Engineer: The target is the photolyase/cryptochrome alpha/beta domain of mouse Cryptochrome-1: VNAVHWFRKGLRLHDNPALKECIQGADTIRCVYILDPWFAGSSNVGINRWRFLLQCLEDLDANLRKLNSRLFVIRGQPADVFPRLFKEWNITKLSIEYDSEPFGKERDAAIKKLATEAGVEVIVRISHTL

The starting binder is an antibody Fv, numbered sequentially along each chain: VH: QVQLQESGPGLVAPSQSLSITCTVSGFSLTKKQVNWVRQPPGKGLEWLGMIEYGGNTEYNSALKSRLSISKDNSKSQVFLKMNSLHTDDTARYYCARQFLQFLDYWGQGTTLTVSS VL: DIVLTQSPASLSASVGETVTITCRASGNIFNNVAWYQQKQGKSPQLLVYYVDILEDGVPSRFSGSGSGTQYSLKINSLQPEDFGSYYCQHDDFDSLTFGGGTKLEIK

Here is the predicted structure of the unmutated complex.
Amino acid sequence: VNAVHWFRKGLRLHDNPALKECIQGADTIRCVYILDPWFAGSSNVGINRWRFLLQCLEDLDANLRKLNSRLFVIRGQPADVFPRLFKEWNITKLSIEYDSEPFGKERDAAIKKLATEAGVEVIVRISHTL
Amino acid sequence: QVQLQESGPGLVAPSQSLSITCTVSGFSLTKKQVNWVRQPPGKGLEWLGMIEYGGNTEYNSALKSRLSISKDNSKSQVFLKMNSLHTDDTARYYCARQFLQFLDYWGQGTTLTVSS
Amino acid sequence: DIVLTQSPASLSASVGETVTITCRASGNIFNNVAWYQQKQGKSPQLLVYYVDILEDGVPSRFSGSGSGTQYSLKINSLQPEDFGSYYCQHDDFDSLTFGGGTKLEIK
Repeated sequence: VNAVHWFRKGLRLHDNPALKECIQGADTIRCVYILDPWFAGSSNVGINRWRFLLQCLEDLDANLRKLNSRLFVIRGQPADVFPRLFKEWNITKLSIEYDSEPFGKERDAAIKKLATEAGVEVIVRISHTL
Repeated sequence: QVQLQESGPGLVAPSQSLSITCTVSGFSLTKKQVNWVRQPPGKGLEWLGMIEYGGNTEYNSALKSRLSISKDNSKSQVFLKMNSLHTDDTARYYCARQFLQFLDYWGQGTTLTVSS
Repeated sequence: DIVLTQSPASLSASVGETVTITCRASGNIFNNVAWYQQKQGKSPQLLVYYVDILEDGVPSRFSGSGSGTQYSLKINSLQPEDFGSYYCQHDDFDSLTFGGGTKLEIK
């Protein structure tokens, strides 16, 4: 089983039920963060908030490397990125934390459709201790 | 205020070994990764290898048998060793700090000439 | 291993012109592309990363584009300080790969 865990807002290893389940069931796991076009270019987001995000991603990568893994930071739209990842990485499982916001729900529904079309099982879990 | 500076022997005979030191400041080697890159005269950039936060290394597969990268976190130093030198190893050698998947700060580089 | 092929290998242009440099990858590199500028006698400097994100302090006349296996760096209205060599780069998990370079010369 080749799995991907997609980090969105929970940039942490602890108290992450989706990640924990993904790890327990997979032969390989790759952790991905998708750098949204709206966030790219400091003019759309304050320079300090942008720098803070990048530092958080670097810290997450460092923690993942302690577990012999790494963070894959990929620039693009999720709907463009995931079909390529599913194919190139031979992915069969996608793990995410539930996102209750309307935009997140629409995005996740679109990604679940693409995953179904590629034969990828989607695991969604809720984190209550955030 | 981030700085990297390479120092090495300058001139080395064929078949001998190279040792280059990268001294860094403005960041910690426990929190940033460092790469080695070389550039032969008039030619392009060639990645040699890297050492990550915890000391694990990766190397250019074509050169792996001759390369060793190590570091001393307390001295803020990264070391490149290359064995069995030949004249094609003549180049400028750089160390560079890694930011995610890219090299955001580079040293000035140090020139190695391999000649009889 | 991913091979990055840059074109052209060299390019002559005048101040004020617009130039484009291309980088082709031998396989899918997932927008994990950076561009470096190297002025004569100096170290490379990061210019663009993740295809089109400018490093802090880089003039807006520089722009990146591309997807899949083909990527470009465009320099609008060339200035005297823009002449030098340009390299594309990809990080393939456990290794970094540079393109062969493009030397941008005046005239």

Where does it sit?

Analyst: The heavy chain lies against a target helix bearing L54, L57, E58, D61 and R65. The light chain covers the target's R70, the strand from F72 to R75, and a helix running through R84 to W89. Every structure and outcome here is a model's prediction, plausible but unverified by measurement.

Engineer: For the first round, tell me plainly whether light F93Y helps or harms binding.

Analyst: Neither, really, in the prediction. This CDR-L3 residue keeps its backbone hydrogen bond to target R70 and its contact with F72, while trading packing against W89 for packing against R70. The added hydroxyl seems to offer little, and phenylalanine stays.

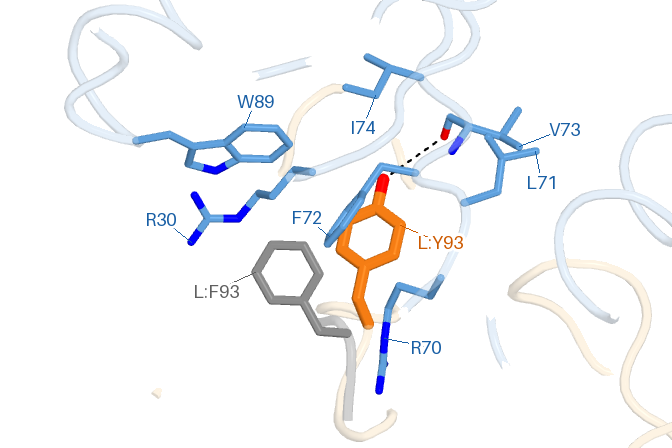
Light F93Y near target R70, F72 and W89, with the old side chain gray, the new one orange and target residues blue. Only one of the repeated predictions is pictured each time, with dashes for its possible hydrogen bonds; the discussion ignores those that don't recur across predictions.

Engineer: I'm tempted to drop heavy Y53E from the panel. Would I miss a better binder?

Analyst: No, drop it; predicted binding declines sharply. The CDR-H2 tyrosine hydrogen-bonds to target D61 and rests against A62 and R65. With glutamate, the model finds no reliable placement. A negative charge near the target's D61 and E58 may be repelled.

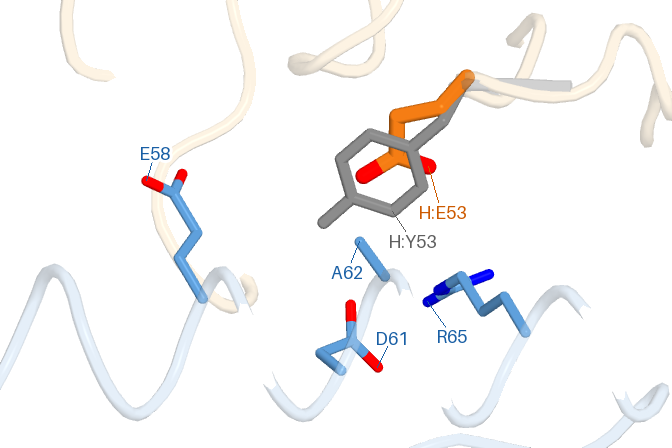
Heavy Y53E, laid onto the earlier design's pose, with target E58, D61, A62 and R65.

Engineer: True or false: heavy Y53L strengthens binding.

Analyst: False; predicted binding is essentially unchanged, so tyrosine stays. Leucine gives up the hydrogen bond to target D61 but lies against A62 and K66. Target R65 loses its hydrogen bond with heavy Q33 and gains a salt bridge with heavy E52. Apparently an uncharged, bulky side chain can suffice here.

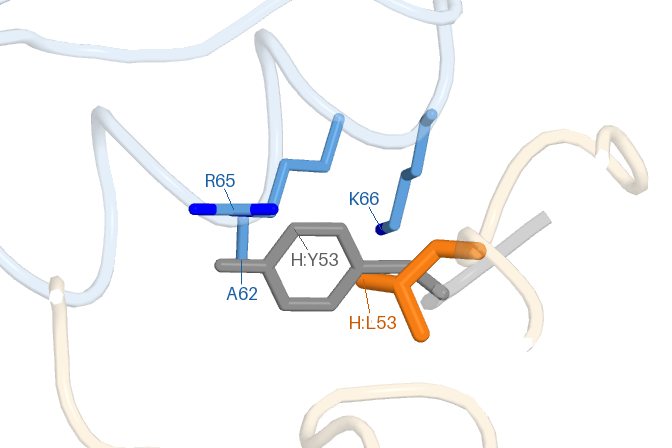
Heavy Y53L with target A62, R65 and K66, the old binder laid onto the new pose.

Engineer: Will light F30D let the binder engage the target more strongly?

Analyst: No, far less strongly, the model predicts. The CDR-L1 phenylalanine nestles against target R84, L85 and E88, and the aspartate variant has no dependable pose. It probably sacrifices nonpolar contact while bringing a like charge toward target E88.

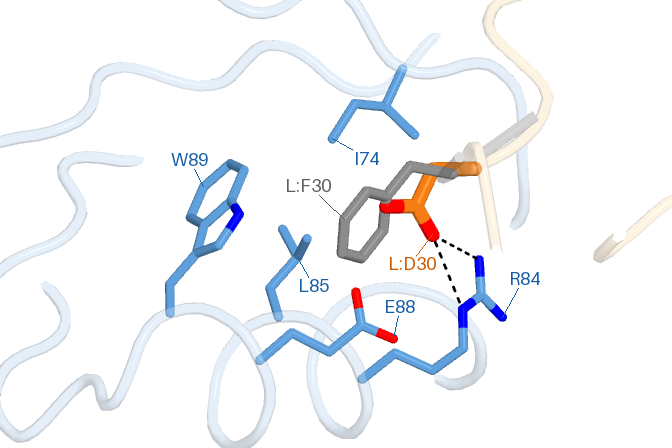
Light F30D with target I74, R84, L85, E88 and W89.

Engineer: Does light Y50W + light D91E bind more tightly or more loosely than the best design so far?

Analyst: More tightly, as modelled, and both mutations carry forward. In CDR-L2, tryptophan keeps tyrosine's contacts with target L35, V73 and R75, reaches the target's W50 and L54, and adds hydrogen bonds with V73 and R75. Light E91, in CDR-L3, preserves the salt bridge to target R70, and heavy Q101 gains a hydrogen bond to the target's V73 backbone. The larger ring may fill this nonpolar patch better, but neither mutation can take the credit alone.

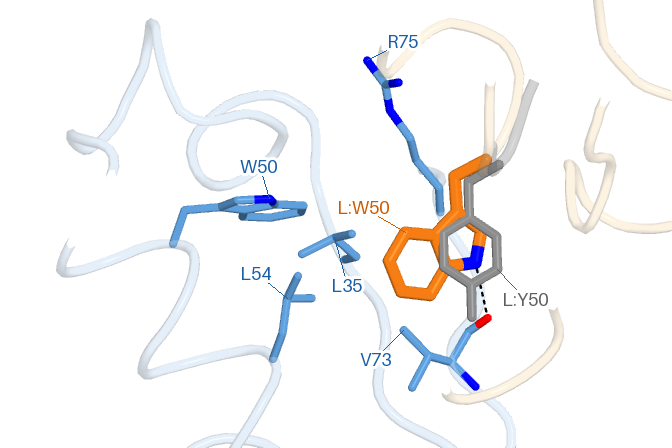
Light Y50W with target L35, W50, L54, V73 and R75.

Engineer: What happens to binding with light W50Y + light D52W?

Analyst: It probably deteriorates a great deal, so neither is kept. Tyrosine loses contact with the target's W50 and L54, along with the hydrogen bond to V73. At light 52, also in CDR-L2, tryptophan merely leans on target R75 where aspartate forms a salt bridge. Losing that charge pair could be costly, though the two effects are entangled.

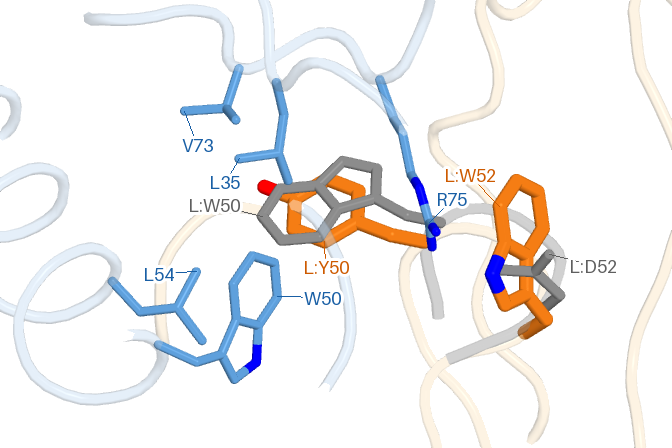
Light W50Y + light D52W with target L35, W50, L54, V73 and R75.

Engineer: Does heavy L100F help or harm?

Analyst: It harms predicted binding. The CDR-H3 leucine sits against target L57 and E58, and phenylalanine additionally reaches L54 and V73. However, heavy Y53 loses its hydrogen bond to target D61, and heavy K32 its packing against E58. The ring may be crowding its neighbours out of position, so leucine stays.

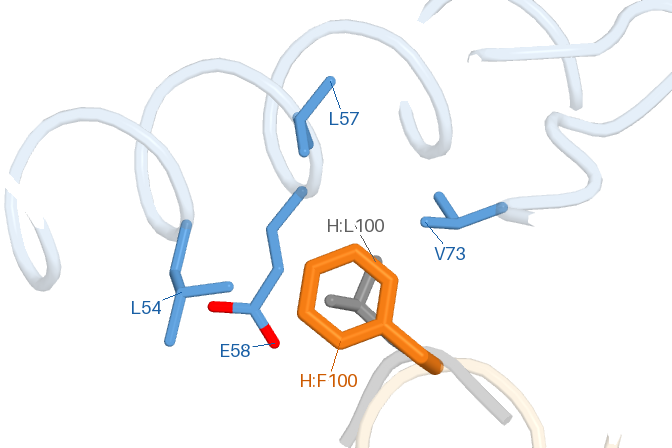
Heavy L100F with target L54, L57, E58 and V73.

Engineer: Would dropping light I53Y + light F93Y mean missing a better binder?

Analyst: No, it is expected to bind about the same, and neither is kept. In CDR-L2, isoleucine touches target W50, while tyrosine also spreads over A40, G41 and R75. Light Y93 holds on to target R70 and F72 but leaves R30 and W89. Gains and losses may cancel, or both may be minor.

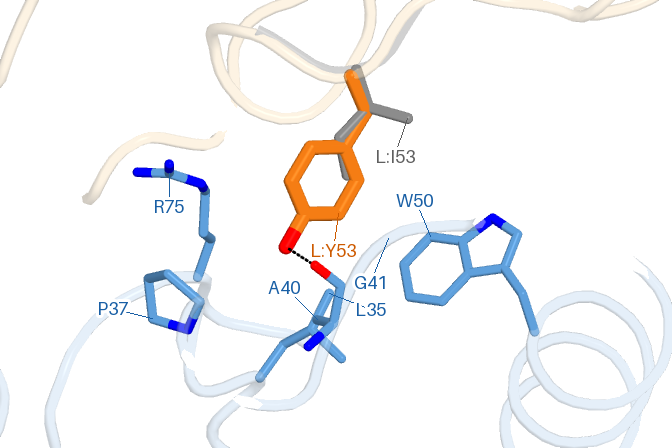
Light I53Y with target L35, P37, A40, G41, W50 and R75.

Engineer: True or false: light W50Y + light D92N strengthens binding.

Analyst: False; computed binding is essentially unchanged, so the best design so far stands. Tyrosine again lets go of the target's W50 and L54. In CDR-L3, light N92 has no lasting target contact, whereas D92 makes a backbone hydrogen bond to R70. The contacts don't explain why these losses are tolerated. The result does suggest that light W50 is not essential, and that D52W drives the earlier large decline, though no variant isolates it.

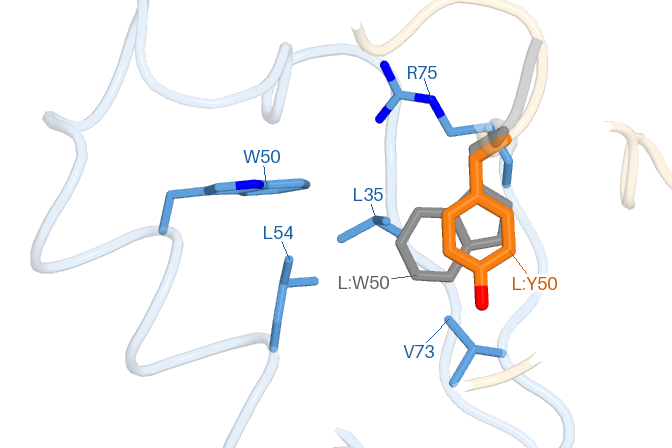
Light W50Y with target L35, W50, L54, V73 and R75.

Engineer: Will heavy F99E make the binder engage more strongly?

Analyst: No, less strongly in the model. The CDR-H3 phenylalanine contacts target L54, while glutamate pairs with target R84 in a different binding pose. An acid probably fits poorly beside the target's L54 and E58, and the new salt bridge doesn't appear to compensate. It is set aside.

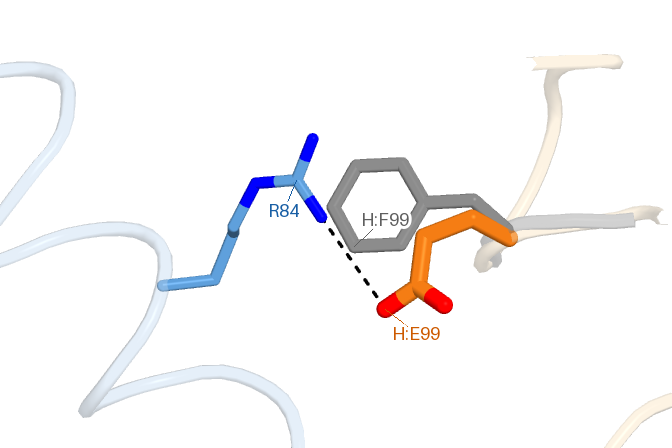
Heavy F99E with target R84, the old binder laid onto the new pose.

Engineer: Is binding tighter or looser with heavy L100N than with the best design so far?

Analyst: Looser, by prediction. The binder shifts here too: asparagine abandons target L57 and E58, touches I74 and hydrogen-bonds to the R75 backbone. Leucine's nonpolar surface may help anchor the loop on the helix, and it is retained.

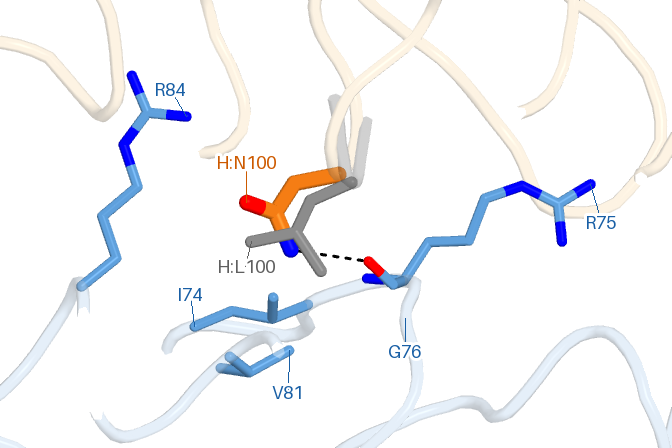
Heavy L100N with target I74, R75, G76, V81 and R84, the old binder laid onto the new pose.

Engineer: What happens when the binder carries light N32S?

Analyst: Binding probably improves, and this becomes the best design so far. The CDR-L1 asparagine only grazes target V73 and I74, and serine makes no consistent contact in this round. Nearby, light F30 gains contact with target I74 and W89. The benefit may be indirect, with a smaller residue letting that ring settle closer.

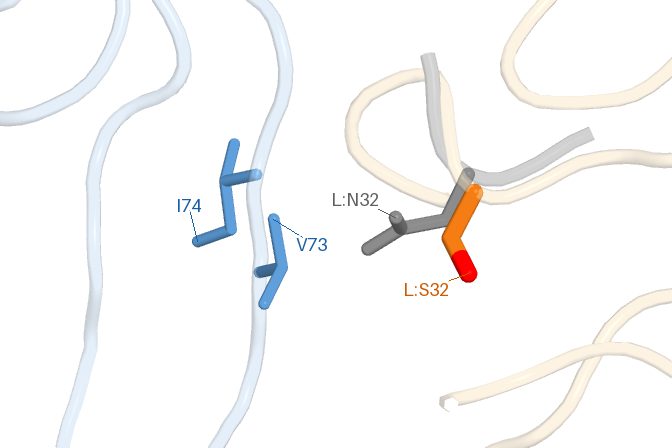
Light N32S with target V73 and I74.

Engineer: Plainly, does heavy F99L help or harm?

Analyst: It helps predicted binding and carries forward. Leucine lies against target E58, where phenylalanine touches L54. Heavy K32 picks up packing against target E58, heavy L100 against V73, and light I53 against R75. A smaller side chain that remains nonpolar, unlike glutamate, seems to let the surrounding loops fit more closely.

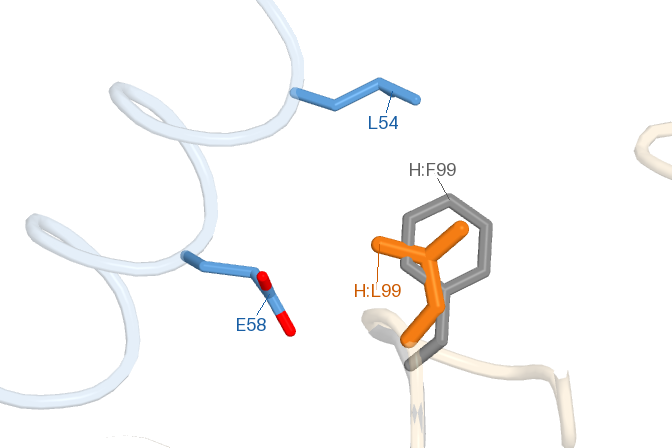
Heavy F99L with target L54 and E58.

Engineer: If I drop heavy L100Q, do I miss a better binder?

Analyst: No, drop it; modelled binding declines. Glutamine replaces leucine's packing against target L57, E58 and V73 with hydrogen bonds involving L54 and E58. Heavy Q33 loses target R65, although light D94 gains salt bridges to R65 and R70. With the phenylalanine and asparagine results, this suggests that the position needs both leucine's shape and its nonpolar character.

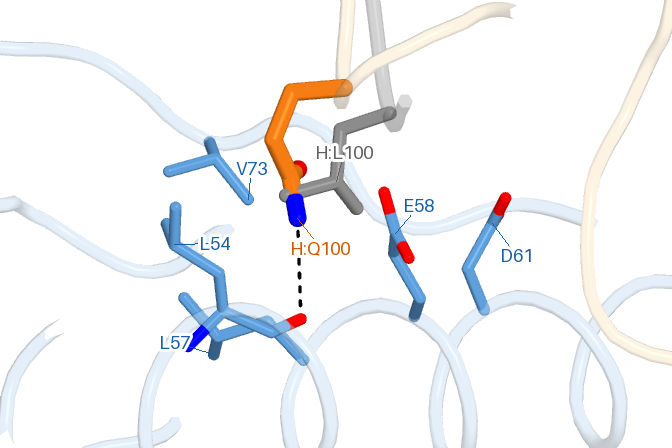
Heavy L100Q with target L54, L57, E58, D61 and V73.

Engineer: True or false: heavy E52D strengthens binding.

Analyst: False; the prediction is essentially unchanged, and glutamate stays. The shorter CDR-H2 acid still touches target R65 but loses the salt bridge, which suggests that this charge pair contributes little.

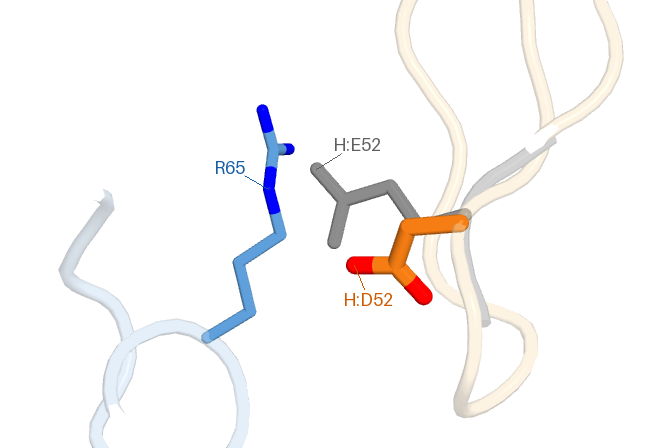
Heavy E52D with target R65.

Engineer: Will heavy Q101L give stronger engagement?

Analyst: No, weaker engagement is predicted, so it is not kept. The CDR-H3 glutamine lies along target F72 and V73 and hydrogen-bonds to the V73 backbone. Leucine's side chain cannot make that bond and only brushes target R70 and V73. Heavy Q33 and E52 also lose their polar links to target R65. The amide probably helps align the loop with the strand.

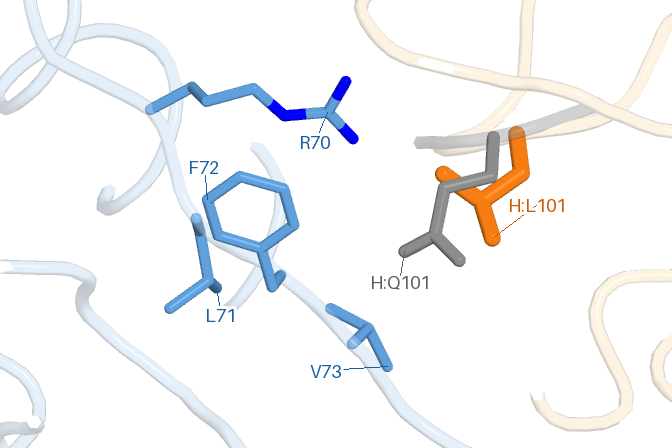
Heavy Q101L with target R70, L71, F72 and V73.

Engineer: Which design is best overall?

Analyst: The one carrying heavy F99L + light N32S + light Y50W + light D91E. It is predicted to bind far better than the start, with a confidently modelled interface: VH: QVQLQESGPGLVAPSQSLSITCTVSGFSLTKKQVNWVRQPPGKGLEWLGMIEYGGNTEYNSALKSRLSISKDNSKSQVFLKMNSLHTDDTARYYCARQLLQFLDYWGQGTTLTVSS VL: DIVLTQSPASLSASVGETVTITCRASGNIFNSVAWYQQKQGKSPQLLVYWVDILEDGVPSRFSGSGSGTQYSLKINSLQPEDFGSYYCQHEDFDSLTFGGGTKLEIK

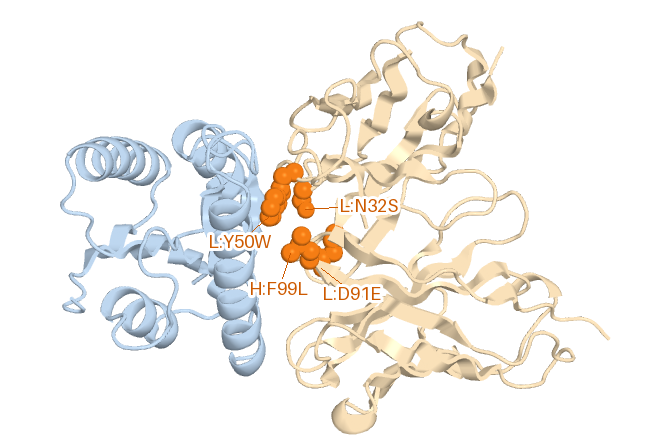
The final complex, with the target pale blue, the binder pale orange and side chains that differ from the start as orange spheres.

Engineer: So what does this target want from a binder?

Analyst: The predictions favor leucines at heavy 99 and 100 against the target helix around L57 and E58, with glutamine at heavy 101 bonding to the target's V73 backbone. They favor phenylalanine at light 30 against target L85 and W89, and a small residue at light 32. An aromatic at light 50 covers target L35 and V73, though tryptophan's advantage is seen only together with light E91.

Complementary charges accompany that packing: light D52 with target R75, light E91 with target R70, and heavy K32 with target E58. Heavy 53 accepts tyrosine or leucine, and light 93 phenylalanine or tyrosine. The predictions argue against acids at heavy 53, heavy 99 and light 30, an aromatic or amide at heavy 100, leucine at heavy 101 and, less certainly, tryptophan at light 52.